Target, a DUF5062 family protein from Aliagarivorans: MKTYKHEAQMLKKALQVGELYAQQRGFAKFPAGTSEKDKVAAIYMLLAEDKQLTPLPKDKQTGPEMRHKLVLWLAKQLPEDHYLLET

Starting antibody Fv, with its heavy chain (HC) and light chain (LC) each numbered sequentially: VH: EVQLVESGGGLVQPGGSLRLSCEASEITLSDYFMNWVRQAPGKGLEWVSIILTSGRTYYADSVKGRFTISRDNSKNTMYLQMNSLRAEDTAVYYCARSTDESSELFWGQGTLVTVSS VL: QSVLTQPPSVSAAPGQKVTISCSGSSSKEAFLLVSWYQQLPGTAPKLLIYDNDERASGIPDRFSGSKSGTSATLGITGLQTGDEADYYCGTFDFFIIRWVFGGGTKLTVL

Predicted complex (target, then binder):
Amino acid sequence: MKTYKHEAQMLKKALQVGELYAQQRGFAKFPAGTSEKDKVAAIYMLLAEDKQLTPLPKDKQTGPEMRHKLVLWLAKQLPEDHYLLET
Amino acid sequence: EVQLVESGGGLVQPGGSLRLSCEASEITLSDYFMNWVRQAPGKGLEWVSIILTSGRTYYADSVKGRFTISRDNSKNTMYLQMNSLRAEDTAVYYCARSTDESSELFWGQGTLVTVSS
Amino acid sequence: QSVLTQPPSVSAAPGQKVTISCSGSSSKEAFLLVSWYQQLPGTAPKLLIYDNDERASGIPDRFSGSKSGTSATLGITGLQTGDEADYYCGTFDFFIIRWVFGGGTKLTVL
């Protein structure tokens, strides 16, 4: 499994990009105080439904696995020499 | 109080060279992304260059190949080496601190570069 | 062109309110987190708002920021003659690693 030095920052950016994606799809902003866990789950499900990432097997849809899927989804959108892609 | 102090501005002829310095107090420059941003007289802000914490550098297309950003950690100082200067490089040059955690830019007071025959 | 769009000028009387808009280009990734800067005549830009709606230290609450989609707004209430300045929006395009600024808005307090 590929591990990035900046995974926490990558997740933060993935949630920001994912929320913009959701708004473009017609969804409202997350309510103030929405937890990171709930944002991760909502964005993961939307991206999986839209075939923007390969879904996890049902028994592996855990918080850590969904976070990692969002990190990988962001990573493939970045130029290969991007500073966030350091391992 | 954290301060960024630019120096090295002045009058230079087209085709000439100049090196700007940015010295920081109360922070370690290598812990931050450091930027040069310029403002031509009466004009808006134009980003010029950035050096990341890793030492990676990026440049605006208008200065690529002519300008080089660098950092000397032992002096806590950032530099901008400007070569092959043109009249359109005339501006106040600001150093500015940023991070990858927020959209904050913290600005110095600027140094004027005038490129004129 | 990676320039954010701002109106060239706005004006209002002392005590009134104004808003200044900032619109991203077609590159939506470049417009995630917006910051706003005040530049008084002859001075360096000063940070007012960052991360769309967070006030910088020492900035009074009559300055506010918001963002929706590709549009951001700086709000100023209780206008004072000392608010006369140029205002810039900016964002860090983390995909290609550069800052992008708006063209600036001159605020006149009449």

All structures and effects of mutations were computed predictions, and none was measured.

## Candidate 1

HC D100H/E101V removed two acidic CDR-H3 residues. HC Asp100 had rested against the target's Tyr83, and HC Glu101 had made a backbone hydrogen bond to its Lys12. The predicted effect on binding, judged against the starting sequence, was a reduction. No reliable pose emerged to explain why, and the starting design remained the parent sequence.

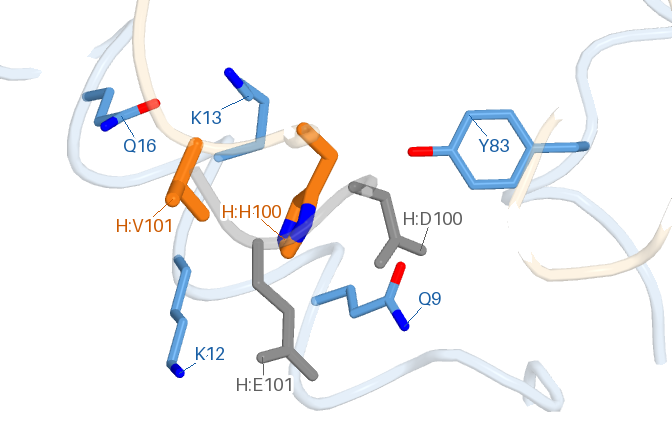
HC D100H/E101V, with old side chains gray, new ones orange, and target Gln9, Lys12, Lys13, Gln16 and Tyr83 blue. Each close-up shows one of several predicted models, with close polar atoms joined by dashes; the text follows the consensus of the predictions, so the two can differ.

## Candidate 2

HC L52V/LC L33Q changed a CDR-H2 leucine touching target Tyr83 and a CDR-L1 leucine touching target Gln16. This variant was predicted to leave the antibody better able to bind, and it became the parent sequence. HC Val52 still met Tyr83, while LC Gln33 only grazed the target. HC Tyr58 gained hydrogen bonds to the target backbone at Asp81 and Tyr83, so the smaller valine may have let CDR-H2 settle closer.

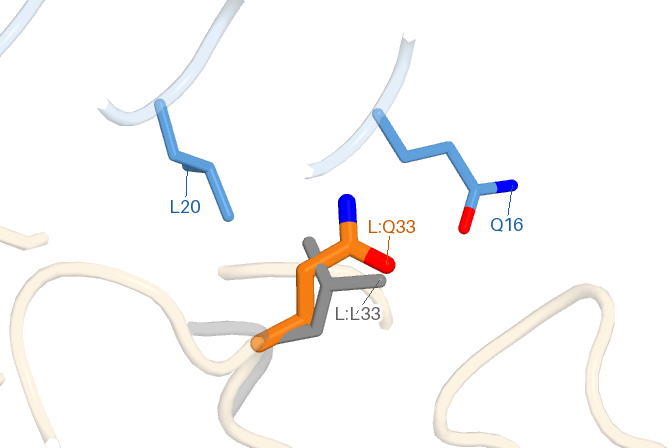
LC L33Q near target Gln16 and Leu20, with the old binder superimposed on the new pose.

## Candidate 3

LC Q33L/I97V reverted the loosely engaged glutamine and shortened a CDR-L3 isoleucine lying against target His82 and Tyr83. Grafting the pair onto the parent sequence improved its modelled grip, and both mutations were kept. LC Leu33 packed against target Leu20, LC Val97 retained both partners, and HC Tyr58 came to rest on Tyr83. Better nonpolar contact probably helped, though neither mutation was tested alone.

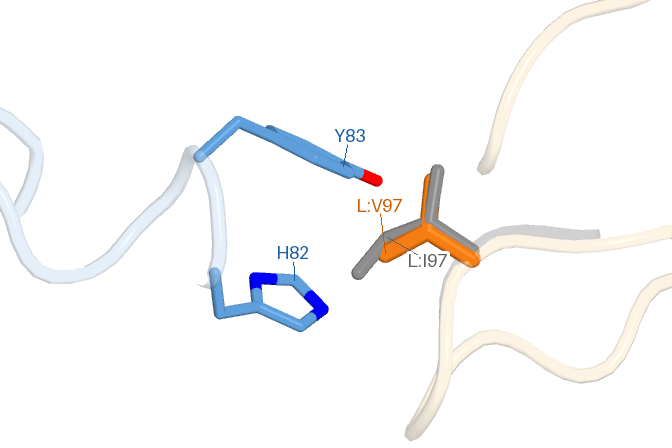
LC I97V beside target His82 and Tyr83.

## Candidate 4

HC S54D/LC K28I altered two peripheral residues: the CDR-H2 serine had brushed target Tyr83 and Glu86, and the CDR-L1 lysine target Gln77. The predicted direction for binding was downward, and the pair was dropped. LC Ile28 found no lasting partner, while HC Asp54 sat close to target Glu86, where the two negative charges likely repelled each other.

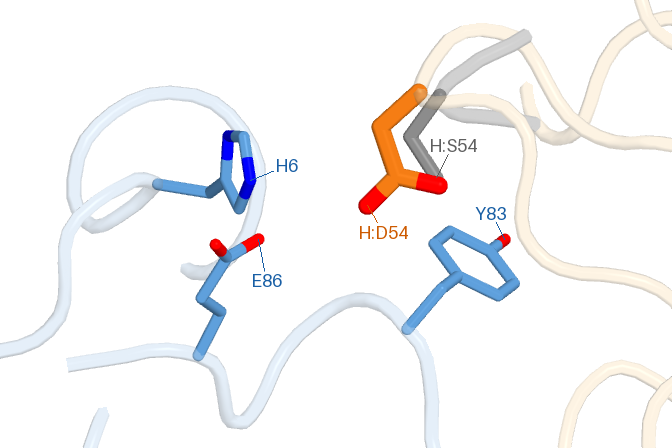
HC S54D with target His6, Tyr83 and Glu86.

## Candidate 5

HC F33Y/LC V97W enlarged a CDR-H1 phenylalanine touching target Tyr83 and the valine touching target His82 and Tyr83. The computed effect on binding was a large reduction, so the parent sequence stood. LC Trp97 kept both partners, but HC Tyr33 hardly reached Tyr83, HC Val52 lost it, and HC Tyr58 lost both hydrogen bonds. The bulky tryptophan may have crowded the target's loop away from the heavy chain.

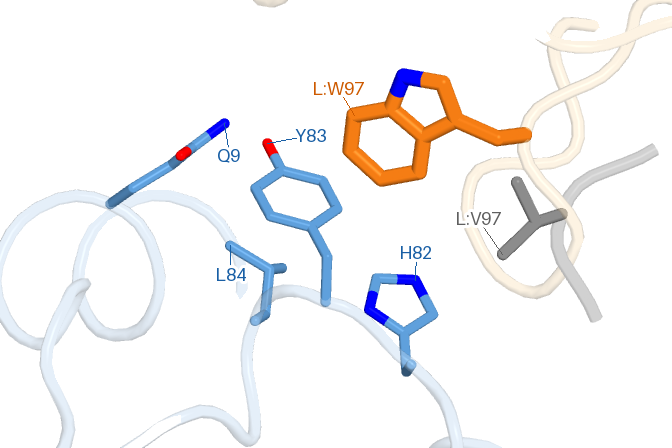
LC V97W among target Gln9, His82, Tyr83 and Leu84.

## Candidate 6

LC F31L/F95V replaced two aromatic rings, one in CDR-L1 against target Leu20 and Tyr21, the other in CDR-L3 against target Val17, Gln77 and Leu78. The variant was expected to bind better, and it became the parent sequence. LC Leu31 kept its partners and added target Val17, whereas LC Val95 made only glancing contacts. LC Phe94 also reached Val17 while giving up other packing, and HC Asp100 gained a salt bridge to target Lys13. Smaller side chains plausibly allowed a closer fit against the helical surface.

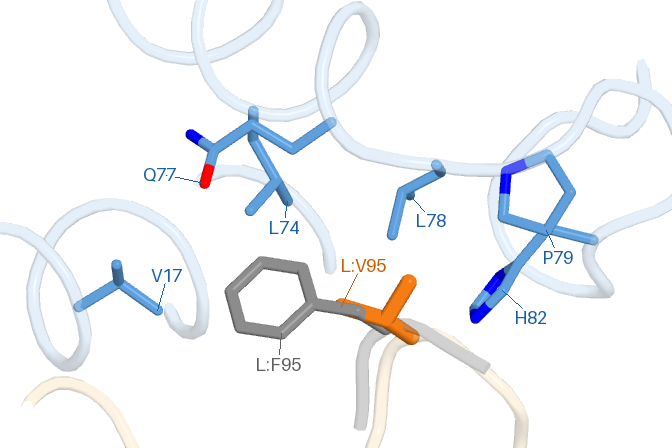
LC F95V with target Val17, Leu74, Gln77, Leu78, Pro79 and His82.

## Candidate 7

HC V52F/LC L31I changed the valine on target Tyr83 and the leucine on target Val17, Leu20 and Tyr21. Adding these mutations loosened the predicted grip, and neither was kept. LC Ile31 merely skimmed Leu20. HC Phe52 touched Tyr83, but HC Phe33 and HC Tyr58 lost it. The new ring may have displaced its neighbours, and isoleucine's branch near the backbone may have fitted the helix poorly.

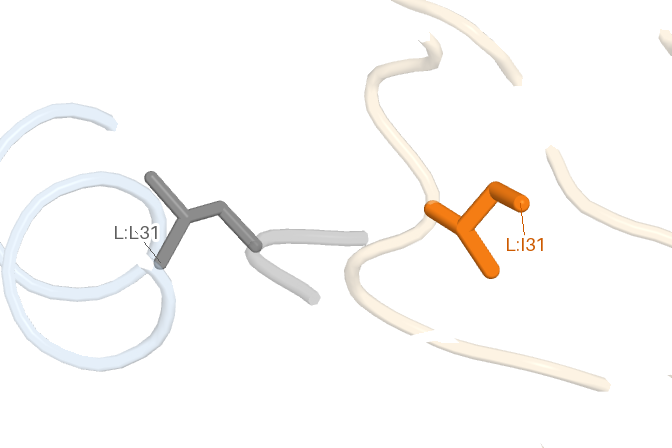
LC L31I, with the old binder superimposed on the new pose and no target residue near enough to draw.

## Candidate 8

HC F33Y/E101N added a hydroxyl to the ring on target Tyr83 and replaced a glutamate that had a salt bridge to target Lys12 and a backbone hydrogen bond to target Gln16. The predicted effect was neutral, and the parent sequence stayed. HC Asn101 kept the backbone bond and leaned on Lys12. HC Tyr33 hydrogen-bonded to target Gln9 and Tyr83, while HC Asp100 lost its salt bridge and its hold on Tyr83. Gains and losses seemingly cancelled.

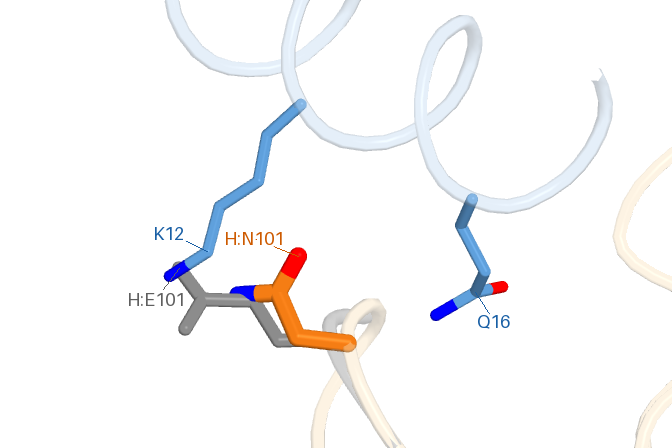
HC E101N beside target Lys12 and Gln16.

## Candidate 9

LC L32N/L33F changed adjacent CDR-L1 leucines, the first just reaching target Leu20 and the second covering target Gln16 and Leu20. The variant was predicted to be less able to bind and was set aside. Both new residues made much the same contacts as before, although HC Tyr58 stopped packing against target Tyr83. The local contacts offered no clear explanation.

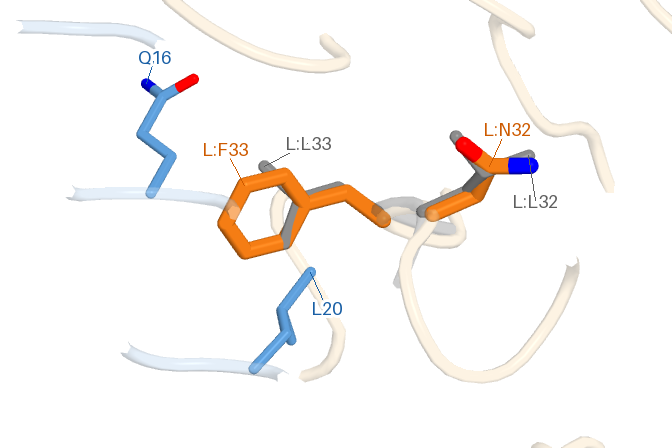
LC L32N/L33F near target Gln16 and Leu20.

## Candidate 10

HC D100V/LC L31D removed the aspartate bonded to target Lys13 and Tyr83 and the leucine on target Val17, Leu20 and Tyr21. Grafting them onto the parent sequence greatly loosened its modelled grip, and both were discarded. HC Val100 touched only target Gln9, LC Asp31 scarcely met the helix, and LC Asp53 lost its salt bridge to target Lys29. Placing a charge against a hydrophobic patch while removing polar bonds was probably costly.

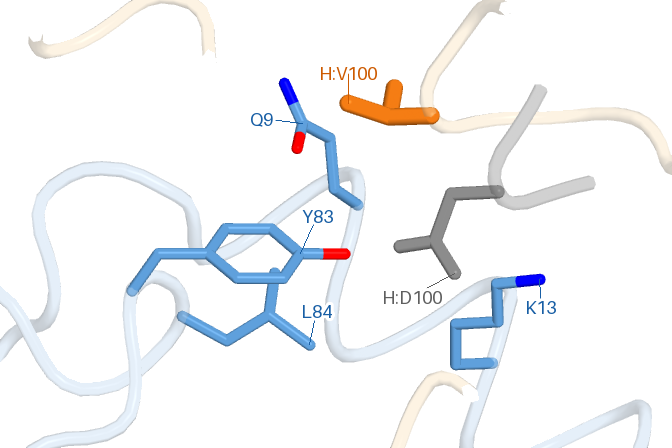
HC D100V with target Gln9, Lys13, Tyr83 and Leu84.

## Candidate 11

HC S102T/LC D53E made conservative changes to a CDR-H3 serine without a stable target contact and the CDR-L2 aspartate paired with target Lys29. Predicted binding moved in neither direction, and the parent sequence was retained. HC Thr102 remained unengaged and LC Glu53 preserved the salt bridge, suggesting that either acid could serve there.

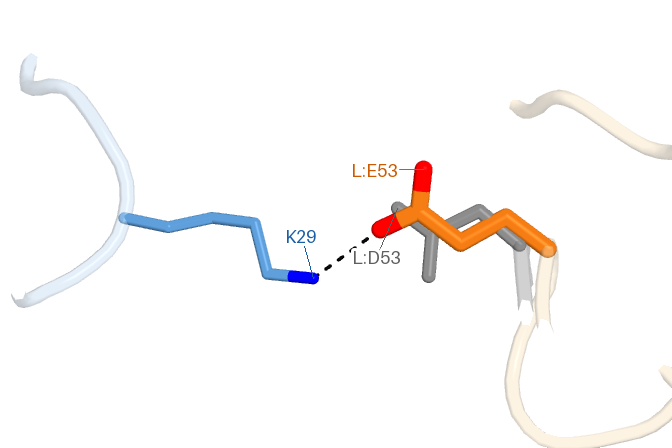
LC D53E beside target Lys29.

## Candidate 12

HC F33Y/LC L33I changed the ring on target Tyr83 and the leucine on target Gln16 and Leu20. The computed effect, judged against the parent sequence, was a large reduction in binding, and the pair was rejected. LC Ile33 kept both partners. HC Tyr33 hydrogen-bonded to Tyr83, and HC Asp100 suffered the same losses as in candidate 8. Because that candidate was neutral, suspicion fell on isoleucine's shape or on the combination, though the contacts did not settle it.

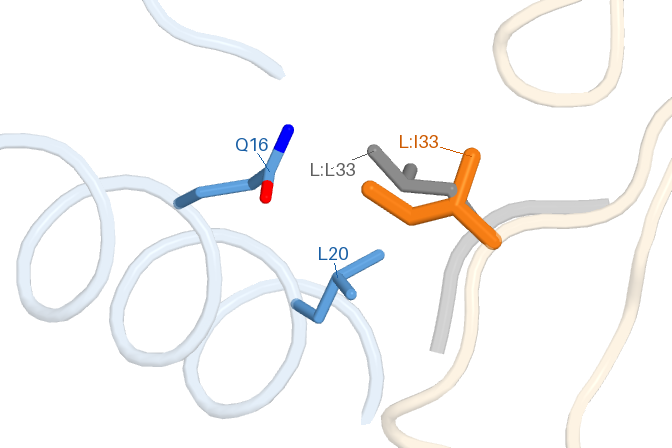
LC L33I against target Gln16 and Leu20.

## Candidate 13

HC D100L/LC A30Y replaced the aspartate linking target Lys13 and Tyr83, along with a CDR-L1 alanine on target Gln24. The variant was expected to bind about as well as the parent sequence and was not adopted. LC Tyr30 had no persistent contact, but HC Leu100 lay against target Gln9, Lys13 and Leu84 and kept the backbone bond to Lys13. Its wider packing may have offset the lost charge pairing.

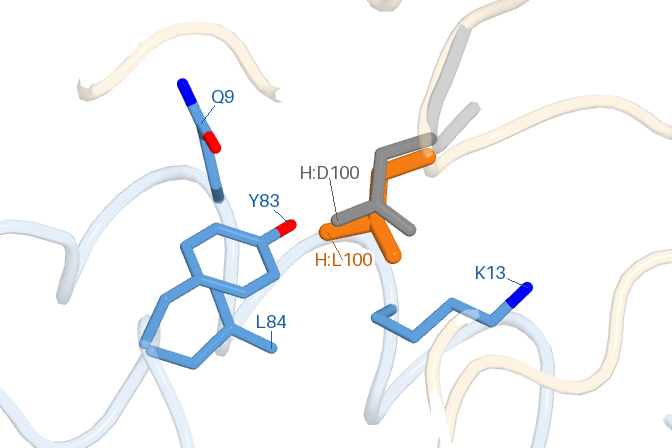
HC D100L among target Gln9, Lys13, Tyr83 and Leu84.

## Candidate 14

HC F33W/S102A enlarged the ring on target Tyr83 and trimmed the unengaged CDR-H3 serine. Introducing the pair sharply weakened the predicted grip, so it was dropped. HC Trp33 still met Tyr83 and HC Ala102 found no partner, but HC Asp100 no longer packed against that tyrosine. Crowding by the tryptophan was a plausible cause, although the contacts changed little for so large a loss.

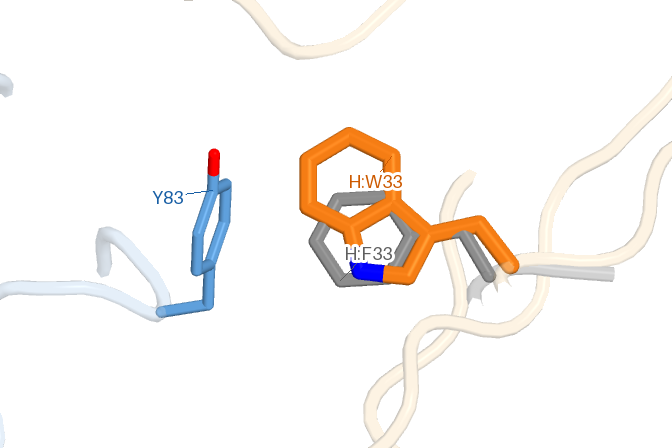
HC F33W beside target Tyr83.

## Candidate 15

LC L33N/V97Y exchanged the leucine on target Gln16 and Leu20 for a polar residue, and the valine on target His82 and Tyr83 for an aromatic one. The direction of predicted binding was steeply downward, and neither was carried forward. The pose was too uncertain to interpret, though the outcome echoed candidate 5, which also put a large ring at LC position 97.

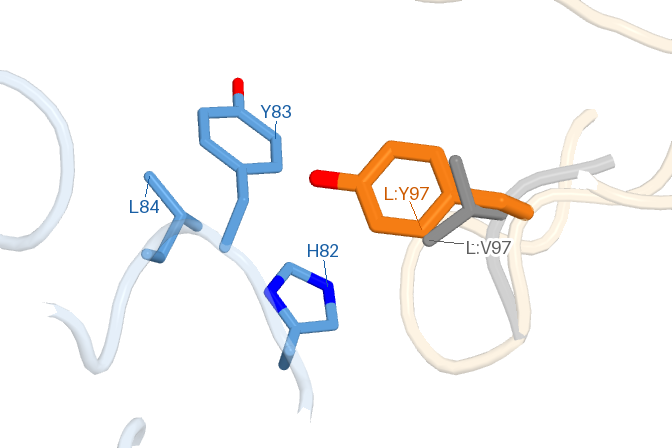
LC V97Y with target His82, Tyr83 and Leu84.

## Candidate 16

LC L33M/F94L changed the leucine on target Gln16 and Leu20 and a CDR-L3 phenylalanine nestled among target Lys13, Val17, Leu74 and Leu78. The modelled effect on binding was a large reduction, leaving the parent sequence in place. LC Met33 lost Leu20, LC Leu94 traded Val17 and Leu74 for target loop residues His82, Tyr83 and Leu84, and HC Asp100 lost its salt bridge. The ring may have been needed to span the hydrophobic helical residues.

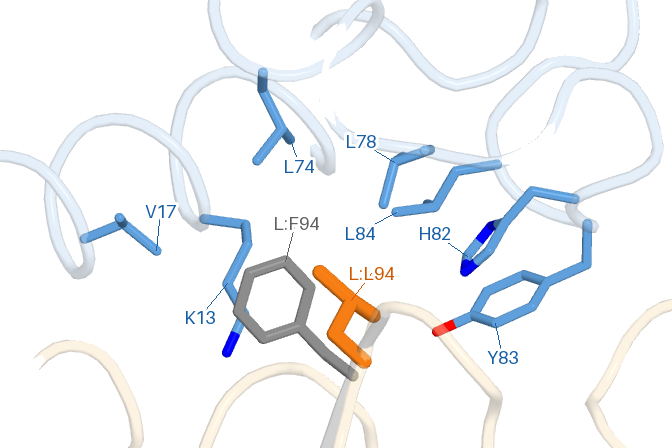
LC F94L among target Lys13, Val17, Leu74, Leu78, His82, Tyr83 and Leu84.

## Candidate 17

LC L33F/D53E combined two earlier mutations, at the leucine on target Gln16 and Leu20 and the aspartate paired with target Lys29. The variant was predicted to leave the antibody about as able to bind, and the parent sequence stayed. LC Phe33 retained only Gln16 and LC Glu53 disengaged, while HC Tyr58 and HC Asp100 gained hydrogen bonds that perhaps compensated. This tolerance hinted that LC L32N had contributed to the loss in candidate 9.

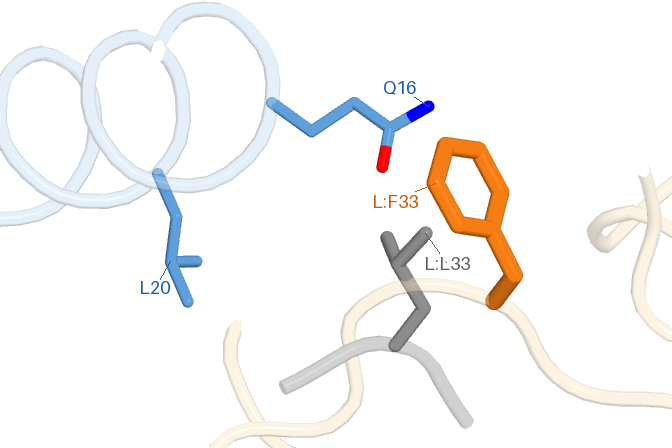
LC L33F near target Gln16 and Leu20.

## Candidate 18

LC L32T/L33S put small polar residues in place of the leucine grazing target Leu20 and the leucine covering target Gln16 and Leu20. Grafting them onto the parent sequence loosened its computed grip, and they were not kept. Both new side chains only brushed Leu20, so the loss probably reflected reduced nonpolar packing against the helix.

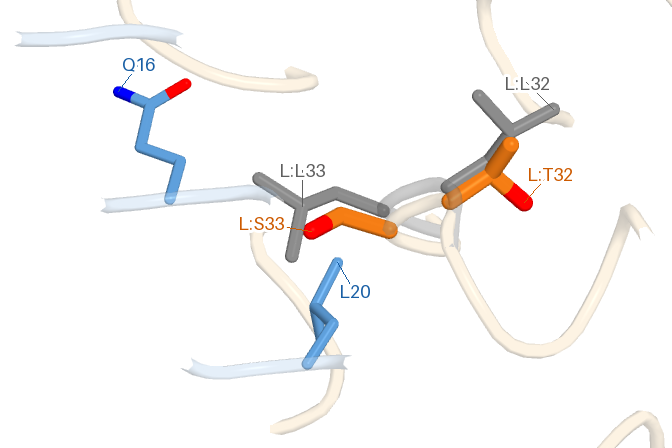
LC L32T/L33S with target Gln16 and Leu20.

## What the predictions favored

Candidate 6 was the best design overall. It carried HC L52V and LC F31L/F95V/I97V and was predicted to bind far better than the starting antibody.

Its sequence: VH: EVQLVESGGGLVQPGGSLRLSCEASEITLSDYFMNWVRQAPGKGLEWVSIIVTSGRTYYADSVKGRFTISRDNSKNTMYLQMNSLRAEDTAVYYCARSTDESSELFWGQGTLVTVSS VL: QSVLTQPPSVSAAPGQKVTISCSGSSSKEALLLVSWYQQLPGTAPKLLIYDNDERASGIPDRFSGSKSGTSATLGITGLQTGDEADYYCGTFDFVIVRWVFGGGTKLTVL

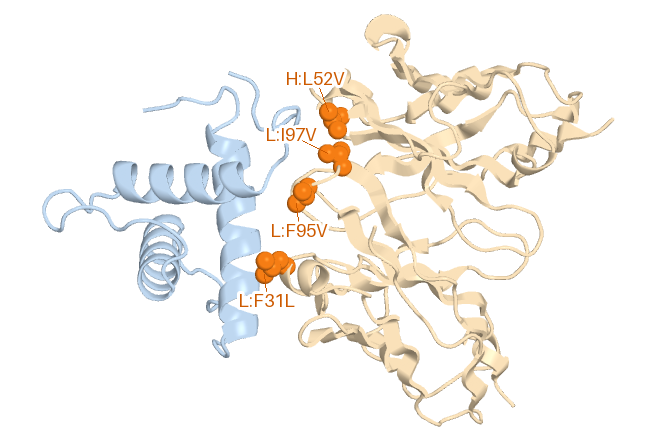
The final complex, with the target pale blue, the binder pale orange and side chains that differ from the start as orange spheres.

The predictions favored surrounding target Tyr83 without crowding it, using aromatic HC Phe33 and HC Tyr58 alongside compact HC Val52 and LC Val97. On the helical surface they favored hydrophobic side chains of particular shapes: LC Leu31 and LC Leu33 over target Leu20, and LC Phe94 against target Val17, Leu74 and Leu78. A small valine sufficed at LC position 95.

Complementary charges completed the modelled interface, with HC Arg56, HC Asp100, HC Glu101 and LC Asp53 meeting target Glu86, Lys13, Lys12 and Lys29, respectively. The three lysine salt bridges appeared dispensable when other contacts formed.

Since mutations came in pairs, lessons about single positions remained inferences. With that caution, the predictions favored avoiding an acid near target Glu86, tryptophan at HC position 33, aromatic rings at HC position 52 or LC position 97, a smaller residue at LC position 94, and isoleucine or short polar side chains in place of the CDR-L1 leucines.